# Reading a Helical Binder Against a DUF861 Domain, One Mutation at a Time

## How the starting design sits

The target is a DUF861 domain-containing protein from Paracoccaceae. DUF861 domains belong to the cupin superfamily, whose folds are built mainly from beta strands.

Target sequence: MIDFSSFPALVTMDLGPLEAKPTSFEGHQREAAVSLYSSPDGRVDMGVWECTPGRFRADRSKSSEFCHILTGLVALSHGDGRIEHFGPGDAFNLPLGWKGEWQVIEHVRKVYVAVEG

The binder is a 68-residue minibinder that meets the target with two helices and the loop between them.

Starting binder sequence: MKKMTLKEEIRRLRKNEKKFFAMRDILKKLIPPDSKDEEDLKVLRSFARYMDEVFRRRLKKILKKHSQ

Structure prediction before any mutation:
Amino acid sequence: MIDFSSFPALVTMDLGPLEAKPTSFEGHQREAAVSLYSSPDGRVDMGVWECTPGRFRADRSKSSEFCHILTGLVALSHGDGRIEHFGPGDAFNLPLGWKGEWQVIEHVRKVYVAVEG
Amino acid sequence: MKKMTLKEEIRRLRKNEKKFFAMRDILKKLIPPDSKDEEDLKVLRSFARYMDEVFRRRLKKILKKHSQ
């Protein structure tokens, strides 16, 4: 059972083995994730994710995603060319329909909430 | 390299706070407080406590870092 109130555990919990990230195009990135809650209707998925340095493409055409960075550093390249940097403590939302690129500058871990749209 | 003043760190904290409140409000609509599913109720409460812990810890660190 999930307990988001145990913040230190979210930072250190074992996410299982790192697997090759299919959308990675630079740095041979690997990722791991653990879902901590999925709603009965499948619309909401909440969990913890981590990824090694590199660059990957992301597509939120099917779901929006709230992200809270726990550790690491990332840069997001939006479709309009704007670049935003996020580090520990930063939160952001990728709205439904967002497409862009992530650069993982330092091995990143985040809490995510994905909402199927 | 240290780049942020106290005022800048507080502004960033408030910006992030708004993002969390927005997500909390969405979850309240998707996971009603009167749900009959015990796991749904636990998640909503746990997320609220997670928010409080995140902001309490972050504020403490900011104030300690900038104290004289």

Every structure and every outcome below is computed; nothing has been measured.

In the starting model, helix 1 of the binder runs from a polar region of the target to a nonpolar one. Near its beginning, binder R12 forms a salt bridge with target D90, and N16 hydrogen-bonds to the backbone of target G89 and A91. Further along, binder F20 and M23 lie against target F66, and L27 and L30 reach the strand residues M46, V44 and V115. In the loop, binder I31 rests on target Y37. Helix 2 returns across the target, with V43 against Y37 and M46, S46 and Y50 near F4, and Y50 also hydrogen-bonding to H68.

Each variant below changes one or two binder residues in the parent sequence, meaning the best design so far. Pause after each mutation is described and predict the result before reading on.

## The middle of the two helices

The first variant carries F20A and V43E. Binder F20, in helix 1, lies against target F66, H68 and A91; binder V43, in helix 2, touches target Y37 and M46. Predicted binding is far weaker, and the starting design remains the parent sequence. The model gives no trustworthy placement, so there are no new contacts to interpret. Alanine removes most of a large aromatic side chain and glutamate brings charge to a nonpolar contact, so either could plausibly hurt; the pair cannot be separated.

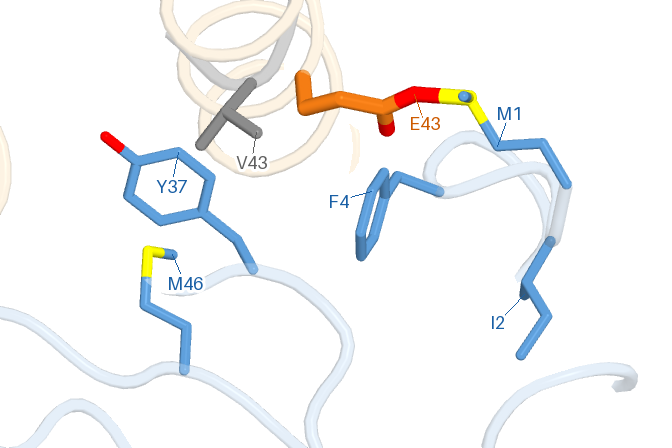
Binder mutation V43E, with the old side chain in gray, the new one in orange, and target residues M1, I2, F4, Y37 and M46 in blue. Throughout, dashed lines are the polar contacts of just the one model drawn; the discussion ignores those that don't recur across predictions.

Next comes E39R, at the start of helix 2, where binder E39 touches target M1. The mutation is predicted to boost binding, a plain gain, and R39 is carried forward in the parent sequence. Yet the new arginine only grazes target Y37, and binder R57 loses its contact with target P8. The charge is reversed, but the contacts do not explain the improvement.

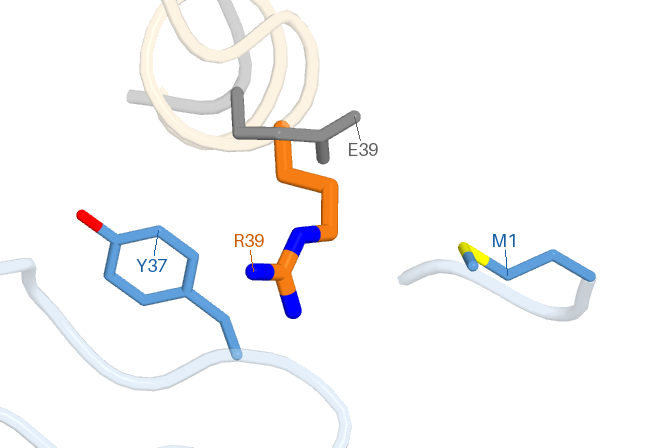
Binder mutation E39R beside target residues M1 and Y37.

In the M23R variant, the change falls in the middle of helix 1, where binder M23 rests on target F66 and V113. It is strongly disfavored by the calculation, so M23 stays. The arginine touches the same two target residues. Elsewhere, binder S46 gains hydrogen bonds to the backbone of F4 and S5 but loses contact with D3, while F47 gains contact with V113. A likely reason for the loss is that R23 places a charge on nonpolar neighbors without a polar partner in this model.

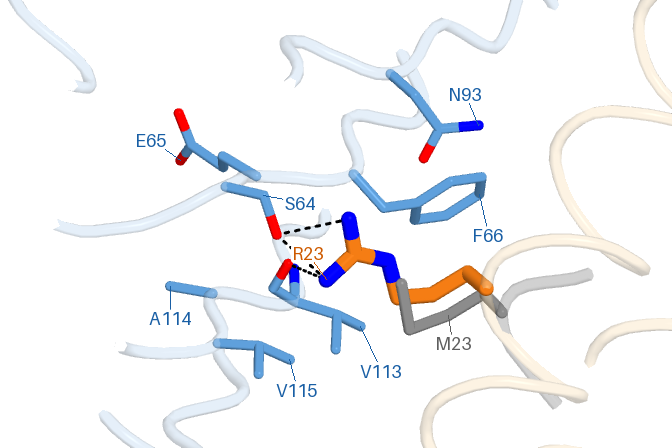
Binder mutation M23R among target residues S64, E65, F66, N93, V113, A114 and V115.

## The start of helix 2 and the end of helix 1

R39W returns to the start of helix 2, where the parent's R39 makes only slight contact with target Y37. The result is a large predicted loss, and R39 is kept. Tryptophan actually touches more, lying against target M1 and Y37, and binder N16 gains a hydrogen bond to D90. Binder S46 loses D3 and E53 loses F7. These modest losses do not clearly explain the drop; perhaps a bulky, mostly nonpolar side chain suits this edge poorly.

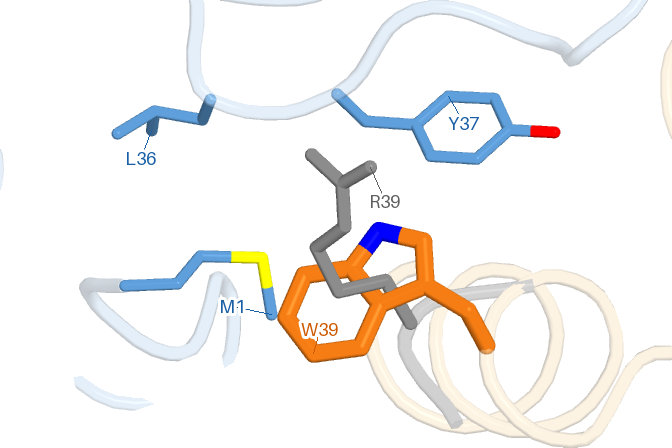
Binder mutation R39W beside target residues M1, L36 and Y37.

The following variant combines L30Y with R39L. Binder L30, at the end of helix 1, rests on target V44 and V115, while R39 has its marginal contact with Y37. Predicted binding is far weaker, so neither mutation is kept. Y30 retains both valine contacts and adds target R43; L39 touches M1. Binder S46 gains a hydrogen bond to the backbone of F4 and loses contact with D3. The contacts do not account for the loss, and this variant cannot assign it to either mutation.

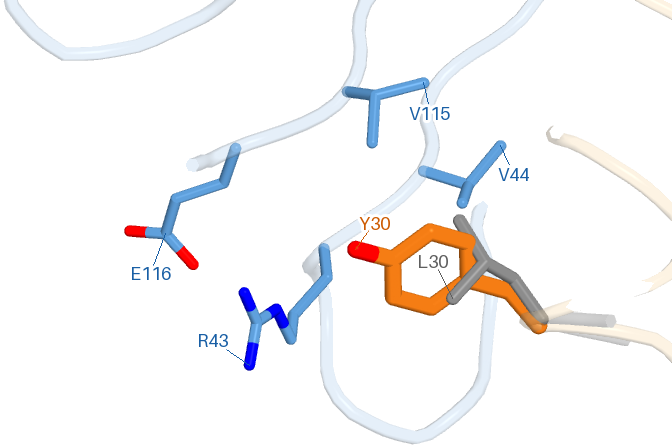
Binder mutation L30Y among target residues R43, V44, V115 and E116.

## The inner face of helix 2

F47Y changes a helix 2 residue whose aromatic ring lies against target M46. The calculation finds essentially no difference, and F47 stays in the parent sequence. Y47 makes only light contact with target F4 and F66, and neighboring binder S46 loses its contacts with D3 and F4. Tyrosine keeps the aromatic ring while adding a hydroxyl, which may be why the exchange is tolerated.

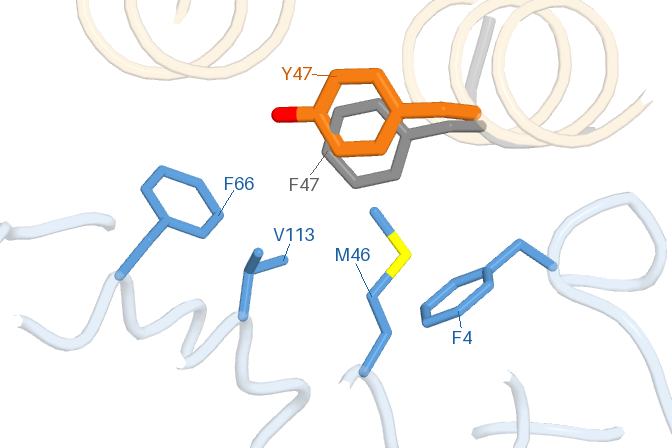
Binder mutation F47Y among target residues F4, M46, F66 and V113.

One helical turn earlier, V43W replaces the valine that touches target Y37 and M46. This mutation is predicted to diminish binding by a large margin, and V43 is retained. W43 reaches target D3, F4, L36 and Y37 but gives up M46, and binder S46 loses F4. Tryptophan is much larger than valine, so the likeliest explanation is that it does not fit well here, even though it touches more residues.

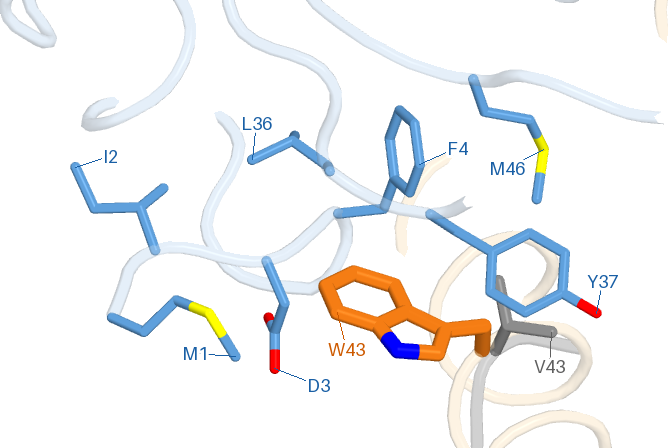
Binder mutation V43W among target residues M1, I2, D3, F4, L36, Y37 and M46.

R39T and S46L come together in the next variant. Binder R39 grazes target Y37; S46 hydrogen-bonds to D3 and also touches F4. Predicted binding is about the same, and the parent sequence does not change. T39 now meets target P40, and L46 meets Y37. In helix 1, R12 gains a hydrogen bond to the backbone of P88, while K19 touches F92 and hydrogen-bonds through its own backbone to N93. In exchange, L27 loses M46, L30 loses V44 and I31 loses Y37. These gains and losses may offset one another, but the two mutations' separate effects remain unknown.

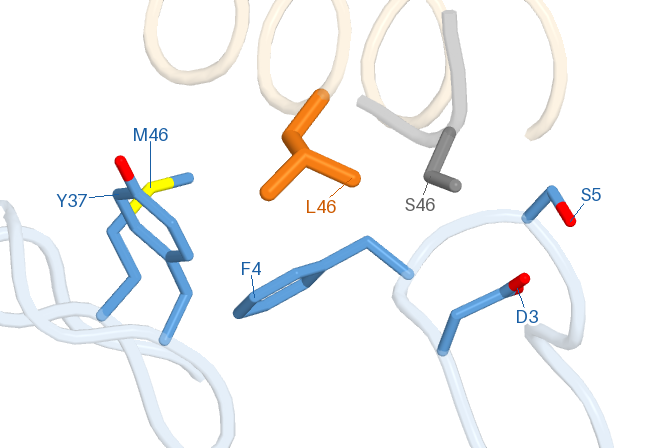
Binder mutation S46L among target residues D3, F4, S5, Y37 and M46.

## Along helix 1, from its polar end to its nonpolar end

This variant pairs R12E with R39W. Binder R12, near the beginning of helix 1, forms the salt bridge with target D90; R39 sits lightly by Y37. The calculation strongly disfavors the pair, and both arginines remain. Neither E12 nor W39 keeps a lasting contact with the target. Glutamate cannot form a salt bridge with an aspartate of like charge, which is a plausible part of the problem. However, R39W alone already gives a large predicted loss, so the share due to R12E is uncertain.

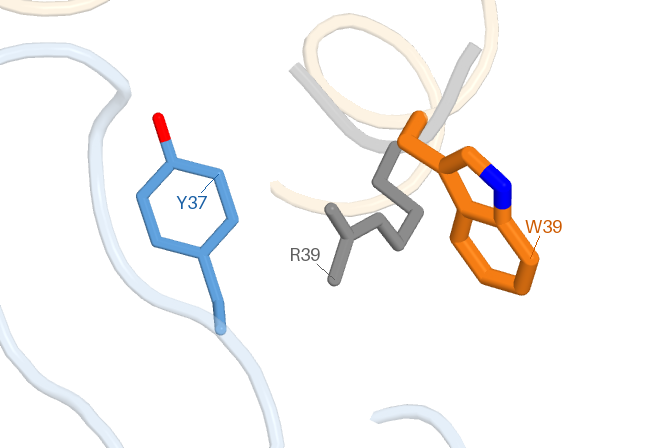
Binder mutation R39W beside target residue Y37.

L30Y is now tested alone, at the leucine that lies against target V44 and V115. There is a plain predicted loss, and L30 stays. As before, Y30 keeps both valines and adds R43, so lost contact is not the explanation. Tyrosine's extra size and hydroxyl may suit this nonpolar site less well. The loss is milder than when R39L came along too, which hints that leucine at 39 does not help.

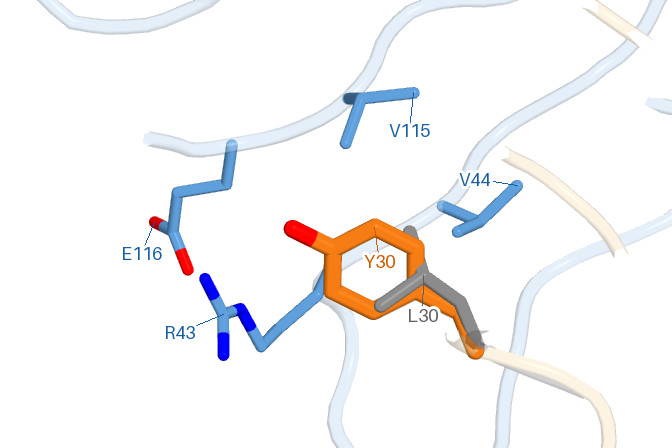
Binder mutation L30Y, made alone, among target residues R43, V44, V115 and E116.

K19E and L30F are combined next. Binder K19, midway along helix 1, touches target A91, while L30 rests on V44 and V115. Predicted binding is far weaker, and the parent sequence keeps K19 and L30. On paper the interface looks richer. E19 touches A91 and F92 and hydrogen-bonds to the side chain and backbone of N93, with its own backbone also bonded to N93. F30 adds R43 to the two valines, and binder M23 and I26 both gain V115. Binder S46 loses D3 and E53 loses F7. The contacts do not explain the result, and the blame cannot be divided.

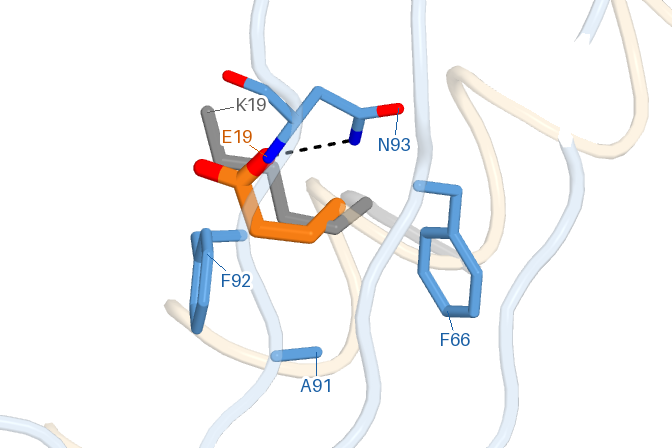
Binder mutation K19E among target residues F66, A91, F92 and N93.

The next variant has K19I and F20M, neighbors in helix 1. K19 touches target A91; F20 covers F66, H68 and A91. Together they are disfavored by the calculation, a plain loss, and neither is kept. I19 gains F66 and F92 while keeping A91, and binder N16 also gains A91. M20, however, touches only F66. Losing the aromatic ring and two of its contacts may matter, though K19I was changed at the same time.

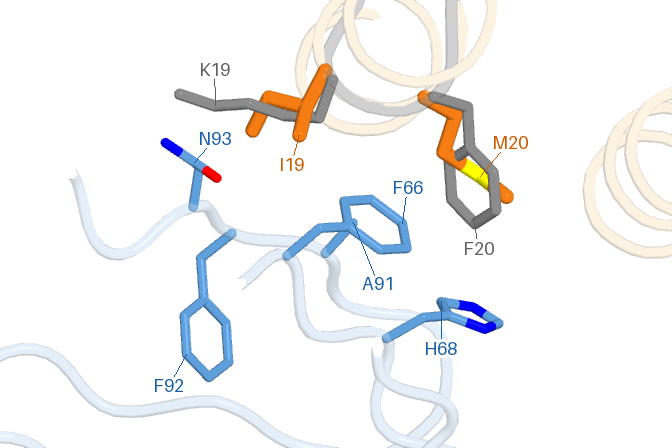
Binder mutations K19I and F20M among target residues F66, H68, A91, F92 and N93.

## The center of helix 1 and the loop

K19Q and M23R are now made together. In the parent sequence, binder K19 touches target A91 and M23 rests on F66 and V113. The pair brings a plain predicted gain, so Q19 and R23 join R39 in the parent sequence. Q19 touches A91 and F92 and hydrogen-bonds to the side chain and backbone of N93, while its own backbone also bonds to N93. R23 still lies on F66 and V113, but now hydrogen-bonds to S64, N93 and the backbone of V113. Binder I26 gains V115, and L27 gains V44 and V113. Polar partners for R23 probably help here, since M23R without Q19 gave a large predicted loss. K19Q alone is untested.

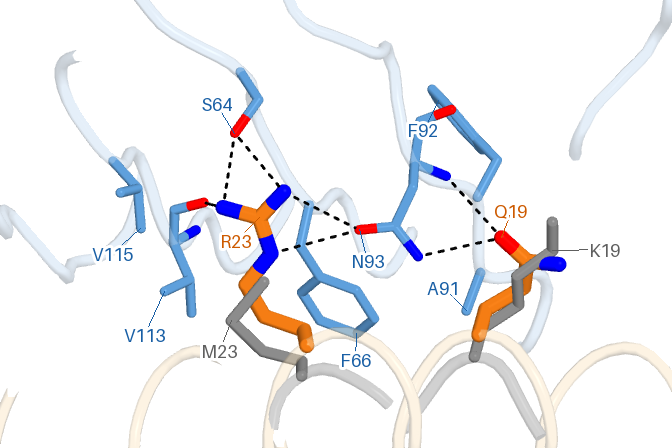
Binder mutations K19Q and M23R among target residues S64, F66, A91, F92, N93, V113 and V115.

R23K and D37L form the next variant. Binder R23 has the hydrogen bonds just described; D37, in the loop, only brushes target P40. Predicted binding is far weaker, and R23 and D37 remain. No reliable placement emerges, so the new contacts cannot be read. Lysine keeps the positive charge but has fewer hydrogen-bonding groups than arginine, which may contribute; the role of D37L is unresolved.

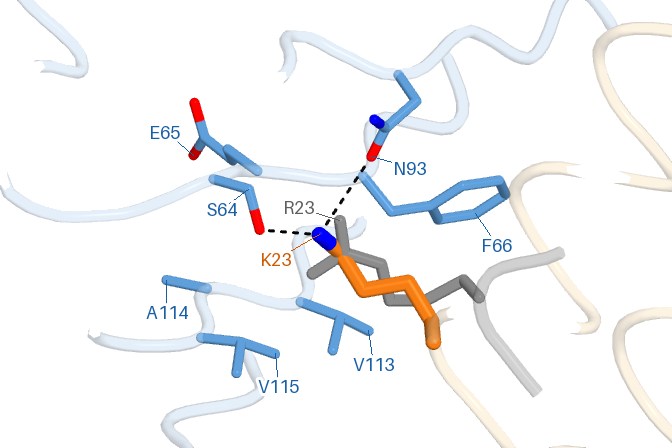
Binder mutation R23K among target residues S64, E65, F66, N93, V113, A114 and V115.

F20V isolates a change at the helix 1 phenylalanine that covers target F66, H68 and A91. It produces a large predicted loss, and F20 is retained. V20 touches only F66. Nearby, binder N16 loses its hydrogen bond to the G89 backbone and its contact with D90, and Q19 loses A91. Small gains, D40 to Y37 and M51 to F66, do not compensate. The smaller, nonaromatic side chain probably covers this patch too poorly.

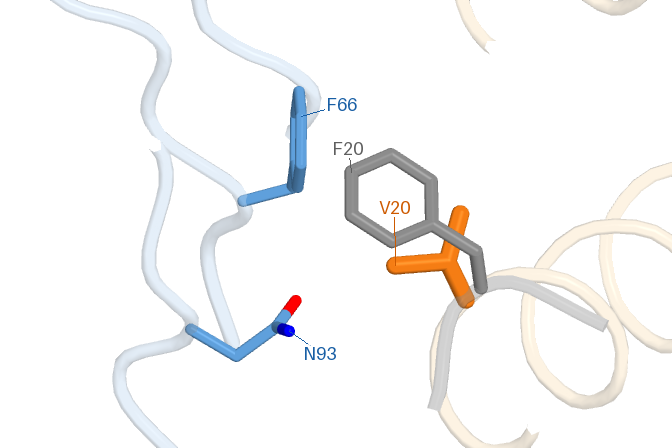
Binder mutation F20V, with the old binder laid onto the new pose, near target residues F66 and N93.

L30M and I31A alter the end of helix 1 and the adjoining loop. Binder L30 lies against target R43, V44 and V115; I31 rests on Y37. The pair is predicted to diminish binding greatly, and both original residues stay. The binder shifts on the target: M30 keeps only V44, and A31 has no lasting contact. R12 exchanges its salt bridge with D90 for one with E84, and N16 loses G89 and D90, while D40 gains Y37 and V43 gains F4. Alanine's small size may leave Y37 poorly covered, but the mutations are not separated.

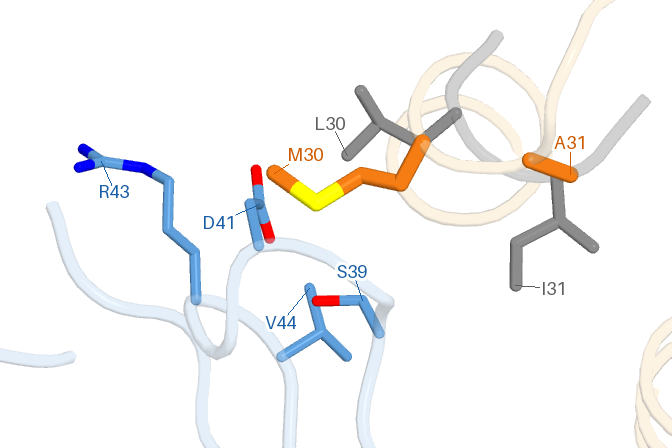
Binder mutations L30M and I31A, with the old binder laid onto the new pose, near target residues S39, D41, R43 and V44.

## The polar edge of helix 1

N16Q is paired with D40G, a change near the start of helix 2. Binder N16 hydrogen-bonds to the backbone of target G89 and A91 and touches D90; D40 hydrogen-bonds to Y37. Predicted binding is plainly stronger, and Q16 and G40 enter the parent sequence. Q16 now hydrogen-bonds to D90 and to the backbone of A91, touching both residues. G40 merely grazes Y37, but binder D37 takes up a hydrogen bond to Y37 and touches P40, and R39 also meets Y37. Against this, Q19 loses A91 and its hydrogen bond to the N93 side chain, and F20 loses H68. Glutamine's longer side chain may help it reach D90, but credit belongs to the pair.

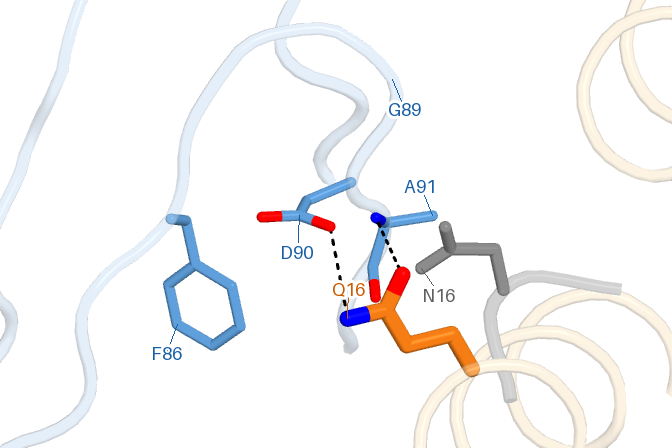
Binder mutation N16Q among target residues F86, G89, D90 and A91.

K15L changes a helix 1 residue that makes only marginal contact with target E84. The calculation sees practically no change, and K15 stays. L15 has no lasting contact with the target. Since this position contributes little contact before or after, a small effect is unsurprising.

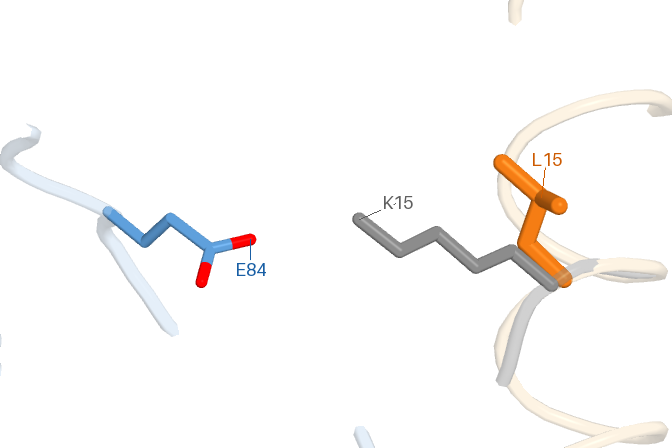
Binder mutation K15L beside target residue E84.

The last variant joins Q19I and F20L. Binder Q19 touches target F92 and N93, with hydrogen bonds to N93 from its backbone and from its side chain to the N93 backbone; F20 lies on F66. Predicted binding drops sharply, and the parent sequence stands. I19 touches F66, F92 and N93, and L20 still touches F66, but R23 loses its hydrogen bond to the V113 backbone and I26 loses V115. Isoleucine's side chain cannot hydrogen-bond as glutamine's does, a plausible contributor, while F20L may add its own cost.

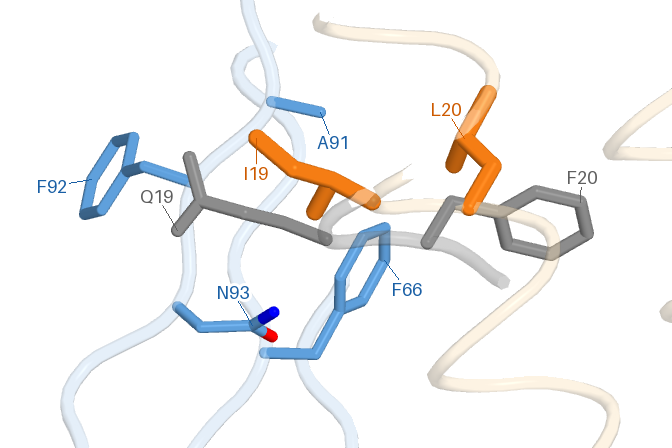
Binder mutations Q19I and F20L among target residues F66, A91, F92 and N93.

The best design overall is therefore the parent sequence carrying N16Q, K19Q, M23R, E39R and D40G. Its predicted binding is far stronger than that of the starting design.

Final binder sequence: MKKMTLKEEIRRLRKQEKQFFARRDILKKLIPPDSKDERGLKVLRSFARYMDEVFRRRLKKILKKHSQ

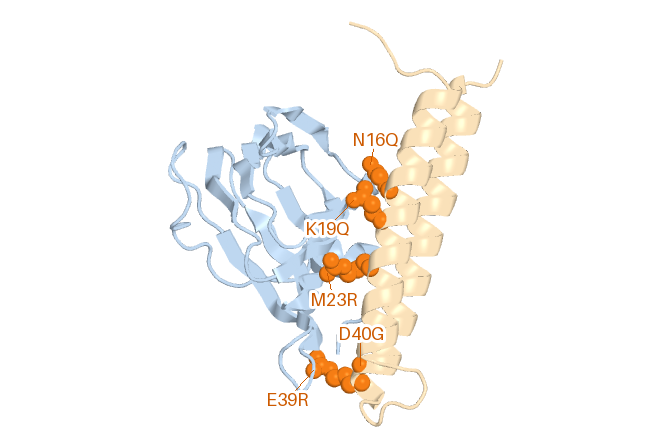
The whole final complex, with the target in pale blue, the binder in pale orange, and the side chains that differ from the start shown as orange spheres.

## What this target wants from a binder

The predictions favor a binder whose helix 1 matches polar groups at one end and nonpolar strands at the other. Near target D90, the final model uses R12 for a salt bridge and Q16 for hydrogen bonds. Keeping a positive charge at 12 is sensible, although R12E was tested only beside a harmful partner. Glutamine at 16 is favored only as part of a pair with D40G.

Position 20 wants a large aromatic side chain against target F66. Valine alone gives a large predicted loss, and the variants containing alanine, methionine or leucine there also fall. Beside it, glutamine at 19 and arginine at 23 work as a pair, meeting N93, S64 and the V113 backbone. Arginine at 23 without Q19 is strongly disfavored, so a buried charge needs its polar partners.

At position 30, leucine suits target V44 and V115. Tyrosine alone is worse, and the variants containing phenylalanine or methionine do no better. I31 covers Y37 in the loop, but its replacement by alanine was never isolated.

On helix 2, the predictions favor a compact nonpolar side chain at 43, facing F4, Y37 and M46; tryptophan is too costly there, and a variant with glutamate also fails. An aromatic ring at 47 is suitable, with phenylalanine and tyrosine about equal. At 39, arginine is favored over glutamate, and tryptophan should be avoided, though the contacts do not say why. Y50 touches F4, F7, L10 and H68 in the final model, but no mutation tests it.

The broadest lesson is that more contact does not guarantee stronger predicted binding. W39, W43 and Y30 all touch more of the target than the residues they replace, and all are predicted to be worse. Size, polarity and the neighboring side chains have to suit the site together.